# Fitting a nanobody to a charged helical surface

The target is a histidine phosphatase family protein from Lichenibacterium, possibly a single domain of it. The site mixes long charged side chains with small alanines, on helices bordered by loops. A binder must cover the nonpolar patches without stripping water from polar groups that it cannot pair with. All structures and binding outcomes here are computed, and none has been measured.

Target sequence: MLTLLLVRHASHGLLGRVLAGRMPGVSLSEQGLREAERLAELVAGRGIGRVISSPLDRTRETAAAIAARIGRDVEVAEEINEIDCGSWTGADFAKLPDDPHWHRWNRERSTCPMPGGEGMAAVQARAVGLIARLAAEPGDATVALVTHSDVVKAVVMAALGLSLDRHDHLTVDPASVATLHVFGDYMRVVRFNEVAAP

Starting nanobody: EVQLVESGGGLVQAGGSLRLSCAASGSISSFFLAGWYRQAPGKQRVVVASINSSGNTYYSNSVKGRFTISRDNAKNTVYLQMNSLKPEDTAVYYCWLSDGSYRLYWGQGTQVTVSS

Residues are numbered sequentially along each chain, without an antibody numbering scheme. The nanobody's CDR1 loop starts against target Asp57, Arg60 and Glu61, CDR2 follows the stretch from Ser27 to Glu37, and CDR3 lies over Arg60, the alanines and the Asp73 region. Every mutation is in the binder, and each mutant is made from and compared with the reference, the best design so far.

Mutant 1. The mutation p.Ser98Leu enlarges a CDR3 residue that only grazes target Ala64. It is predicted to weaken binding. Leucine makes just glancing contact with target Arg60 and Ala64, while binder Trp96 leaves Ala64 and the binder's Asp99 backbone loses its hydrogen bond to Arg60. The added bulk may disturb the loop without finding a snug seat.

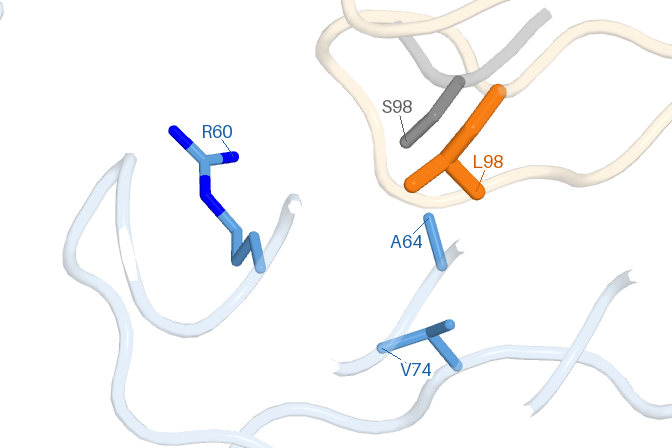
The p.Ser98Leu site near target Arg60, Ala64 and Val74, with the old side chain gray, the new one orange and target residues blue. Each close-up shows one of several predicted models, with close polar atoms joined by dashes; the text follows the consensus of the predictions, so the two can differ.

Mutant 2. In p.Asn52Leu/p.Gly100Ser, the CDR2 asparagine being replaced hydrogen-bonds to target Glu61 and the Leu28 backbone, and the CDR3 glycine brushes Arg60. Here is what the pair does in the model: it lowers affinity sharply. No reliable binding pose emerges. Leucine cannot reproduce the amide's hydrogen bonds, a plausible cause, although the loss of glycine's flexibility could also contribute.

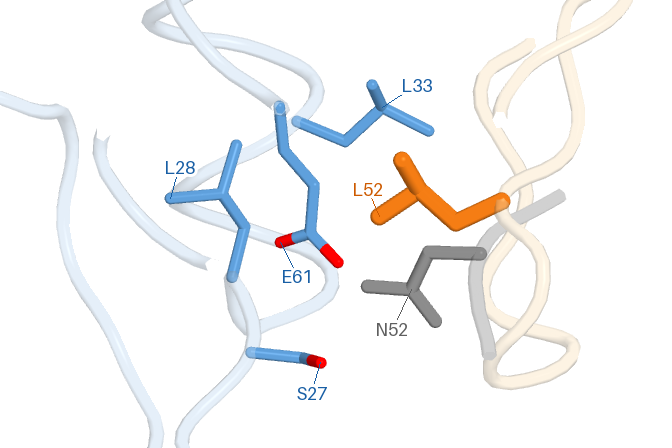
The p.Asn52Leu site with target Ser27, Leu28, Leu33 and Glu61.

Mutant 3. The pair p.Ser53Asn/p.Tyr102Arg changes a serine at the fringe of target Ser27 and Glu61, and a tyrosine resting on Arg60 and Val76. It seems from the prediction that this variant binds far less strongly than the reference. The model cannot place it with confidence. A new positive charge beside target Arg60 may be repelled, but this mutant cannot separate the two mutations.

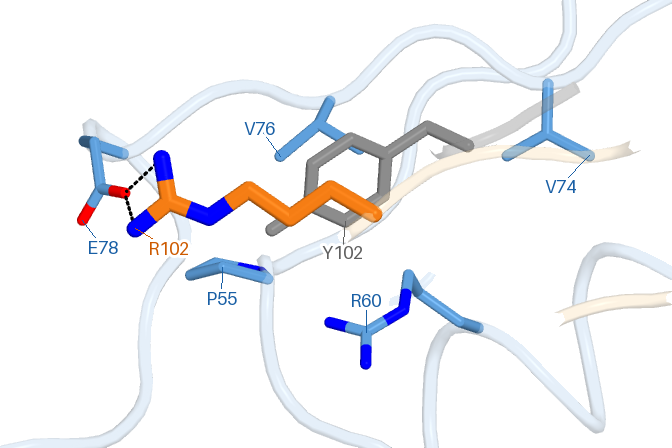
The p.Tyr102Arg site with target Arg60, Val74, Val76 and Glu78.

Mutant 4. The mutation p.Asn56Ser shortens a CDR2 residue that hydrogen-bonds to the target's Leu28 backbone and lies against Ser29 and Glu30. It is worth a look because it impairs predicted binding. Serine only skims this stretch, and binder Val47 and Asp99 lose their contacts with target Glu37 and Arg60, respectively. The hydroxyl probably falls short of the backbone that the amide reaches.

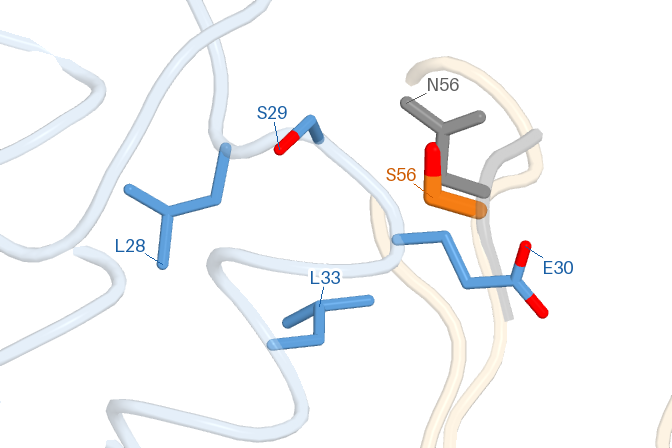
The p.Asn56Ser site with target Leu28, Ser29, Glu30 and Leu33.

Mutant 5. With p.Leu33Ala, CDR1 trims a side chain that presses against target Glu61. This is predicted to weaken binding greatly, leaving no trustworthy pose. Even a charged residue such as glutamate has a nonpolar stem to pack against, and alanine is probably too short to cover it.

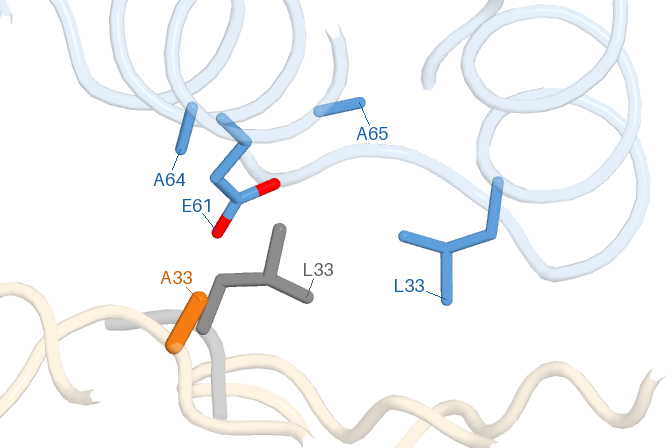
The binder's p.Leu33Ala site with target Leu33, Glu61, Ala64 and Ala65.

Mutant 6. The combination p.Leu33Met/p.Ser98Leu alters the leucine on target Glu61 and the serine grazing Ala64. Here is what it does to the binder: it raises computed affinity. Met33 stays on Glu61 and Leu98 settles onto Ala64. Binder Ser53 and Tyr102 gain hydrogen bonds to target Glu61 and Arg60, respectively, although the Asp99 backbone bond disappears. Since Leu98 alone was unfavorable, flexible methionine may let it fit, but Met33 is never tested alone. This pair becomes the reference.

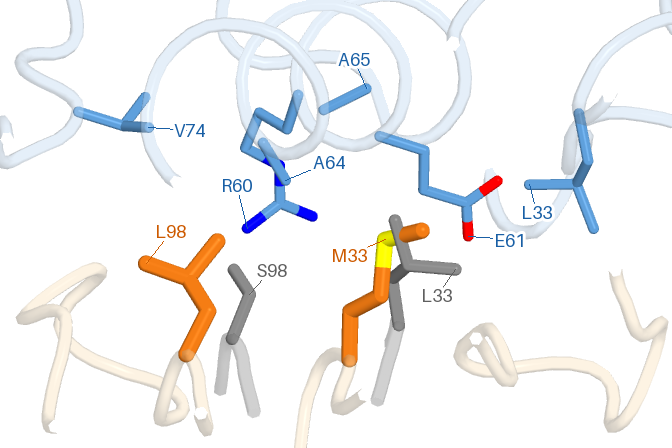
The p.Leu33Met/p.Ser98Leu sites with target Arg60, Glu61, Ala64 and Val74.

Mutant 7. In CDR2, p.Ser54Asp replaces a serine that hydrogen-bonds to target Ser27. The variant appears in the model to bind much less strongly than the reference. Aspartate still touches Ser27 but forms no hydrogen bond. A carboxylate ordinarily cannot donate one and is costly to pull out of water, so a neutral hydroxyl probably suits this spot better.

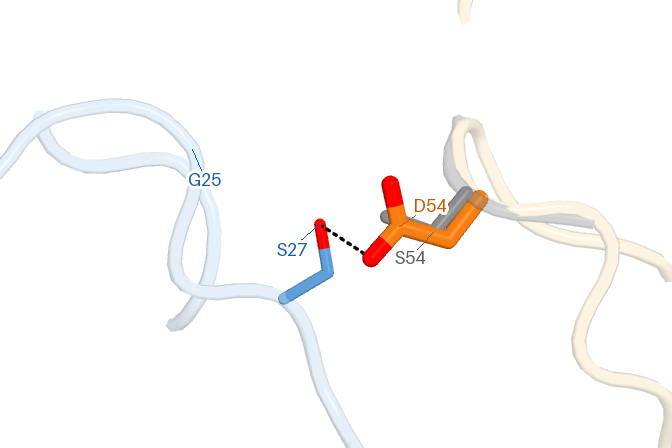
The p.Ser54Asp site with target Gly25 and Ser27.

Mutant 8. The pair p.Phe32Asn/p.Asn56Asp removes a ring spanning target Asp57, Arg60 and Glu61, and an amide bonded to the Leu28 backbone beside Glu30. Its lesson is a severe predicted loss of binding, with no dependable pose. Asn32 offers much less packing surface, while Asp56 gives up a hydrogen-bond donor and brings negative charge toward target Glu30. Either could be responsible.

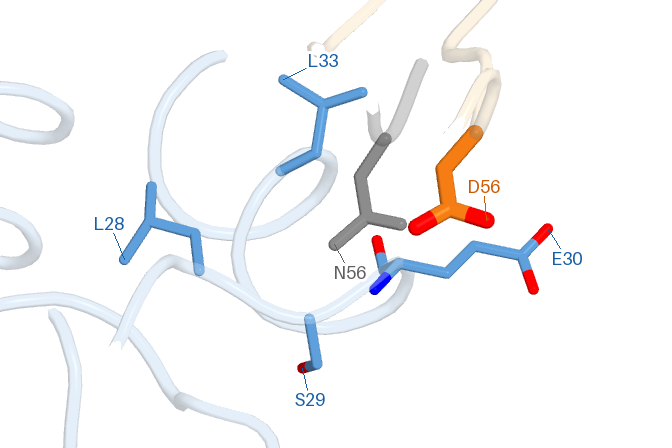
The p.Asn56Asp site with target Leu28, Ser29, Glu30 and Leu33.

Mutant 9. The mutation p.Tyr102Ser shrinks a CDR3 residue that now hydrogen-bonds to target Arg60 and lies on Arg60, Val74 and Val76. It improves predicted binding. Serine keeps a hydrogen bond to Arg60 and contact with Val74, and the backbone of binder Gly100 now bonds to Arg60 too. Removing the ring may let the loop close around the arginine. Ser102 joins the reference.

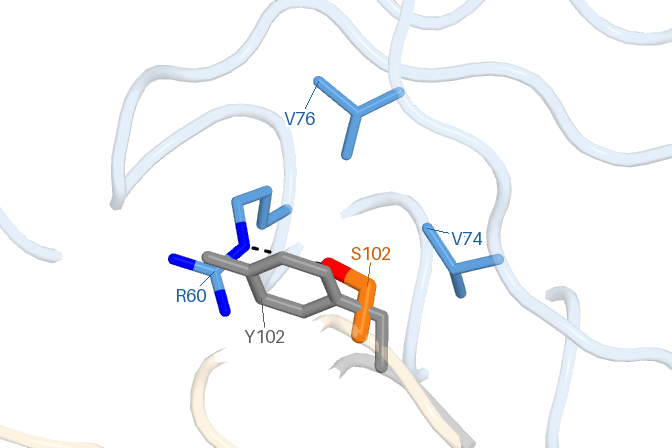
The p.Tyr102Ser site with target Arg60, Val74 and Val76.

Mutant 10. Nearby, p.Asp99Gly removes a side chain from a residue that now hardly meets target Arg60. Here is the computed effect: affinity falls. Glycine is just as marginal a contact, yet binder Tyr37 releases target Arg69 and binder Asn52 slips off target Leu33. Local contacts do not explain the result, though glycine may loosen CDR3.

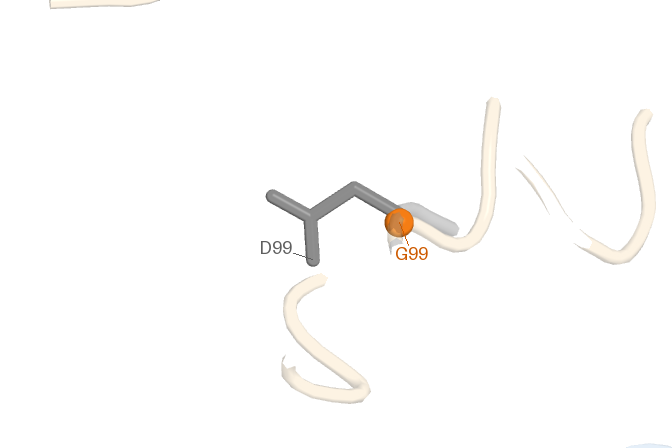
The p.Asp99Gly site, with no target residue close enough to be drawn.

Mutant 11. In p.Met33Phe/p.Leu98Ile, the outgoing methionine lies on target Glu61 and the leucine, in the current model, on Val74. This variant seems likely to bind less strongly than the reference, according to the prediction. Phe33 spreads across target Leu33, Glu61 and Ala64, and Ile98 meets Ala64. However, the binder's Ser53 backbone loses its bond to Glu61, Trp96 leaves Ala64 and Leu104 leaves Ala67. The rigid ring, the isoleucine's branch near the backbone, or both may crowd their neighbors.

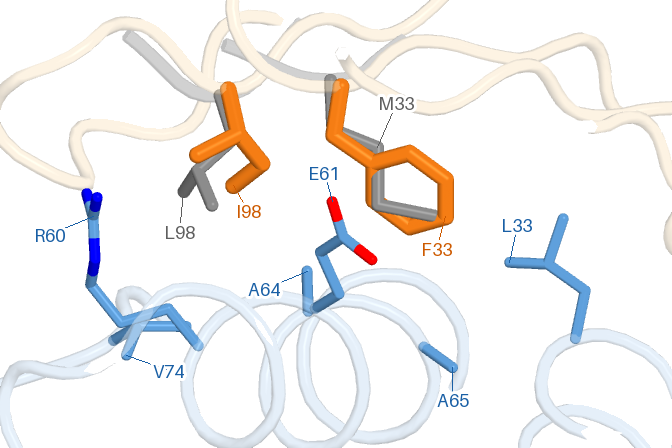
The p.Met33Phe/p.Leu98Ile sites with target Leu33, Glu61, Ala64 and Val74.

Mutant 12. The mutation p.Ser102Trp replaces the serine that bonds to target Arg60 and touches Val74. It deserves attention because it impairs modelled binding. Tryptophan covers target Ser53, Pro55, Arg60, Val74 and Val76, but the hydrogen bond goes and binder Leu98 loses Val74. Together with the tyrosine result, this suggests that a small polar group is worth more here than broad aromatic coverage.

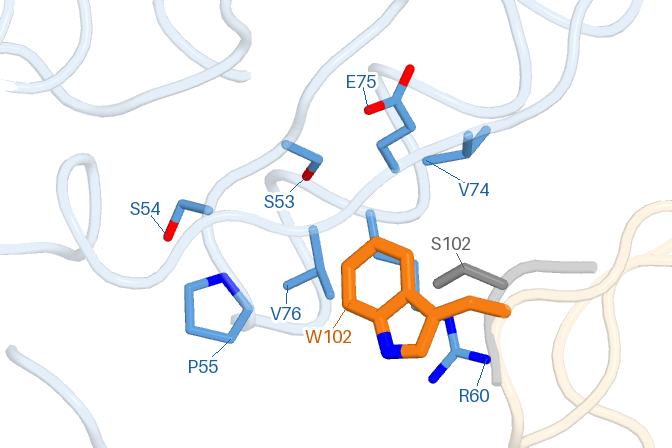
The p.Ser102Trp site with target Ser53, Pro55, Arg60, Val74 and Val76.

Mutant 13. Further along CDR3, p.Leu104Met changes a leucine resting on target Ala67. It is expected to improve binding. Methionine reaches target Asp73 and Val74 instead. In the binder's framework, Trp106 gains a hydrogen bond to Asp73 and Arg45 meets Arg69, while Tyr37 gives up Ala68 and Arg69. The unbranched chain may allow this edge of the nanobody to reseat against the target loop. Met104 is carried forward.

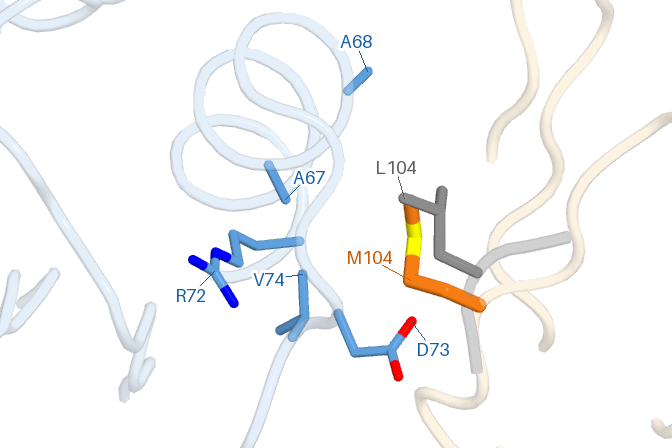
The p.Leu104Met site with target Ala67, Ala68, Asp73 and Val74.

Mutant 14. The mutation p.Ser53Asn now comes alone, at a serine bonded to target Glu61 through both backbone and side chain. Here is what it does: it leaves predicted affinity about unchanged. Asparagine retains the backbone bond and turns its side chain to target Asp57, apparently an even trade. This tolerance points toward Arg102 as the problem in mutant 3, although the background differs. The reference keeps Ser53.

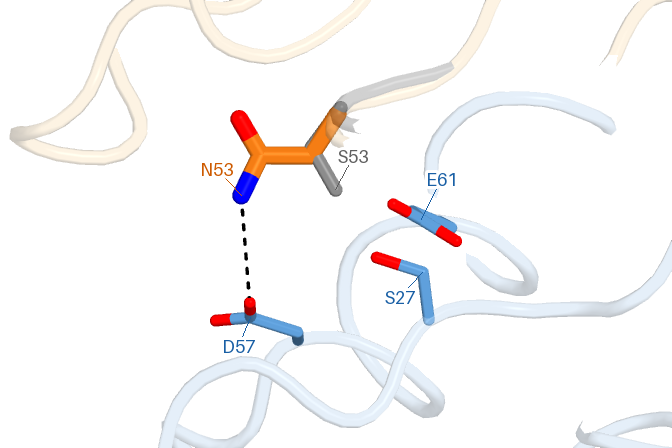
The binder's p.Ser53Asn site with target Ser27, Asp57 and Glu61.

Mutant 15. With p.Tyr58Glu, CDR2 exchanges a ring lying across target Leu33, Arg34 and Glu37 for an acid. In the model, the variant seems to bind less strongly than the reference. Glutamate retains Leu33 and Arg34 but loses Glu37 and forms no salt bridge. Binder Val47 picks up target Arg69, while Asn56 leaves Ser29. A neutral ring probably suits this mixed patch better than a charge that Glu37 can repel.

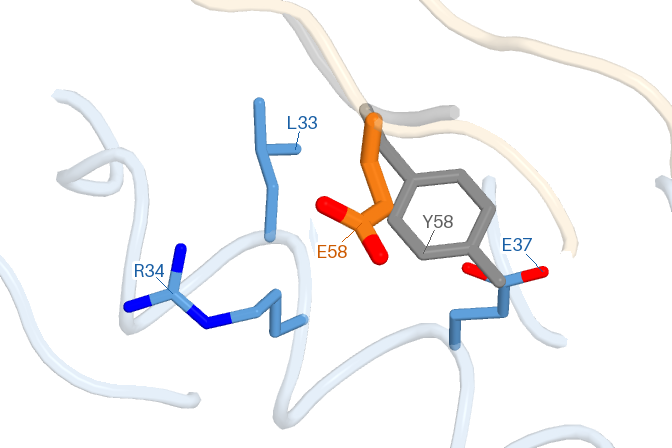
The p.Tyr58Glu site with target Leu33, Arg34 and Glu37.

Mutant 16. The pair p.Trp96Tyr/p.Leu98Gly reduces a tryptophan covering target Ala64 and Ala68, and a leucine now leaning on Arg60. It is instructive because it impairs computed binding. Tyr96 holds only Ala68, and Gly98 has no lasting contact. Binder Phe32 and Met104 move onto Ala64, but Phe32 leaves Asp57 and the binder's Ser53 backbone releases Glu61. Flat alanine surfaces probably need bulk from the binder, though neither mutation can be singled out.

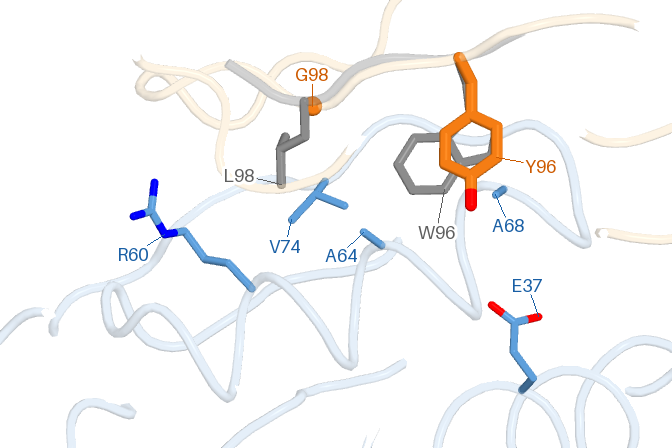
The p.Trp96Tyr/p.Leu98Gly sites with target Arg60, Ala64, Ala68 and Val74.

Mutant 17. In p.Met33Asn/p.Asn56Ser, the methionine being replaced covers target Glu61, and the asparagine bonds to the Leu28 backbone beside Ser29 and Glu30. The pair is predicted to weaken binding greatly. Asn33 still touches Glu61, but Ser56 keeps only Glu30. Binder Ser53 gains a bond to target Ser27 while its backbone leaves Glu61, and the hydrogen bonds from binder Ser54 and Trp106 vanish. Ser56 alone cost less in an earlier background, hinting that a short polar residue at position 33 adds to the damage.

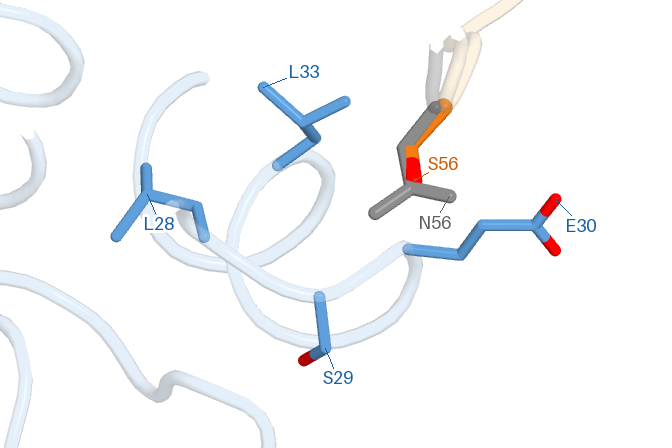
The p.Asn56Ser site with target Leu28, Ser29, Glu30 and Leu33.

Mutant 18. The pair p.Asn52Ser/p.Leu98Val shortens the asparagine bridging target Glu61 and the Leu28 backbone, and the leucine on Arg60. Here is its modelled effect: affinity drops steeply. Ser52 makes no hydrogen bond and only brushes target Leu33 and Glu61, while Val98 scarcely reaches Ala64. Binder Arg45 and Asn56 also lose contacts, although Met104 gains Ala68. Insufficient reach is a likely cause at either position.

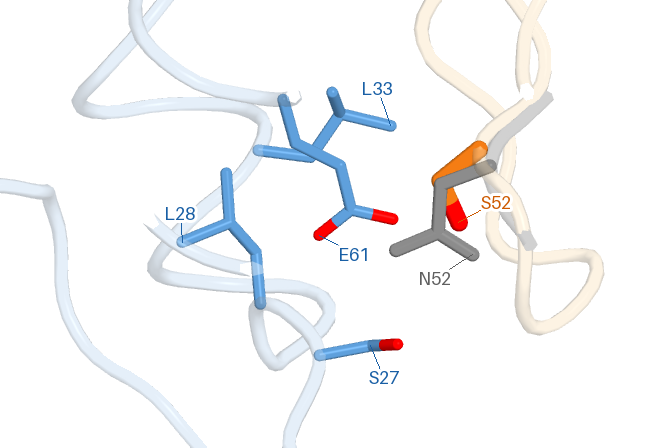
The p.Asn52Ser site with target Ser27, Leu28, Leu33 and Glu61.

The best design overall is mutant 13, which carries p.Leu33Met/p.Ser98Leu/p.Tyr102Ser/p.Leu104Met. It has a confidently modelled interface and is predicted to bind far better than the starting nanobody.

Final nanobody: EVQLVESGGGLVQAGGSLRLSCAASGSISSFFMAGWYRQAPGKQRVVVASINSSGNTYYSNSVKGRFTISRDNAKNTVYLQMNSLKPEDTAVYYCWLLDGSSRMYWGQGTQVTVSS

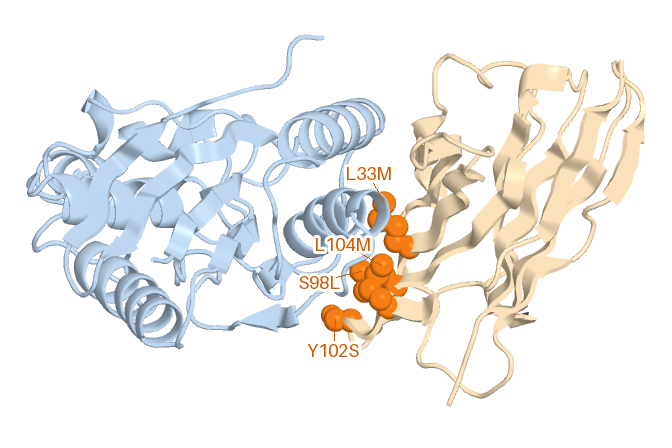
The whole final complex, with the target pale blue, the binder pale orange and side chains that differ from the start as orange spheres.

The predictions favor a binder that meets target Glu61 and the Ser27 to Glu30 stretch with neutral hydrogen-bonding groups of the right length. In the binder, that means amides at 52 and 56, serine at 54, and serine or asparagine at 53. Around target Arg60, they favor a small hydroxyl at binder position 102, with the Gly100 backbone joining in.

For packing, the models favor a long, flexible, nonpolar residue at binder position 33, with methionine there accompanying Leu98, and methionine at 104 against target Asp73 and Val74. The binder keeps its rings: Phe32 over target Asp57, Arg60 and Glu61, Tyr58 over Leu33, Arg34 and Glu37, and Trp96 and Trp106 over the alanine patch. The evidence for Phe32, Asn52 and Trp96 comes only from paired mutations, and Trp106 is never varied.

The predictions argue against acids at binder positions 54 and 58, shortening 33 or 56, glycine at 99, and large rings at 102. Touching more of this target is not enough, and the favored side chains are those that fit while leaving the surrounding hydrogen bonds in place.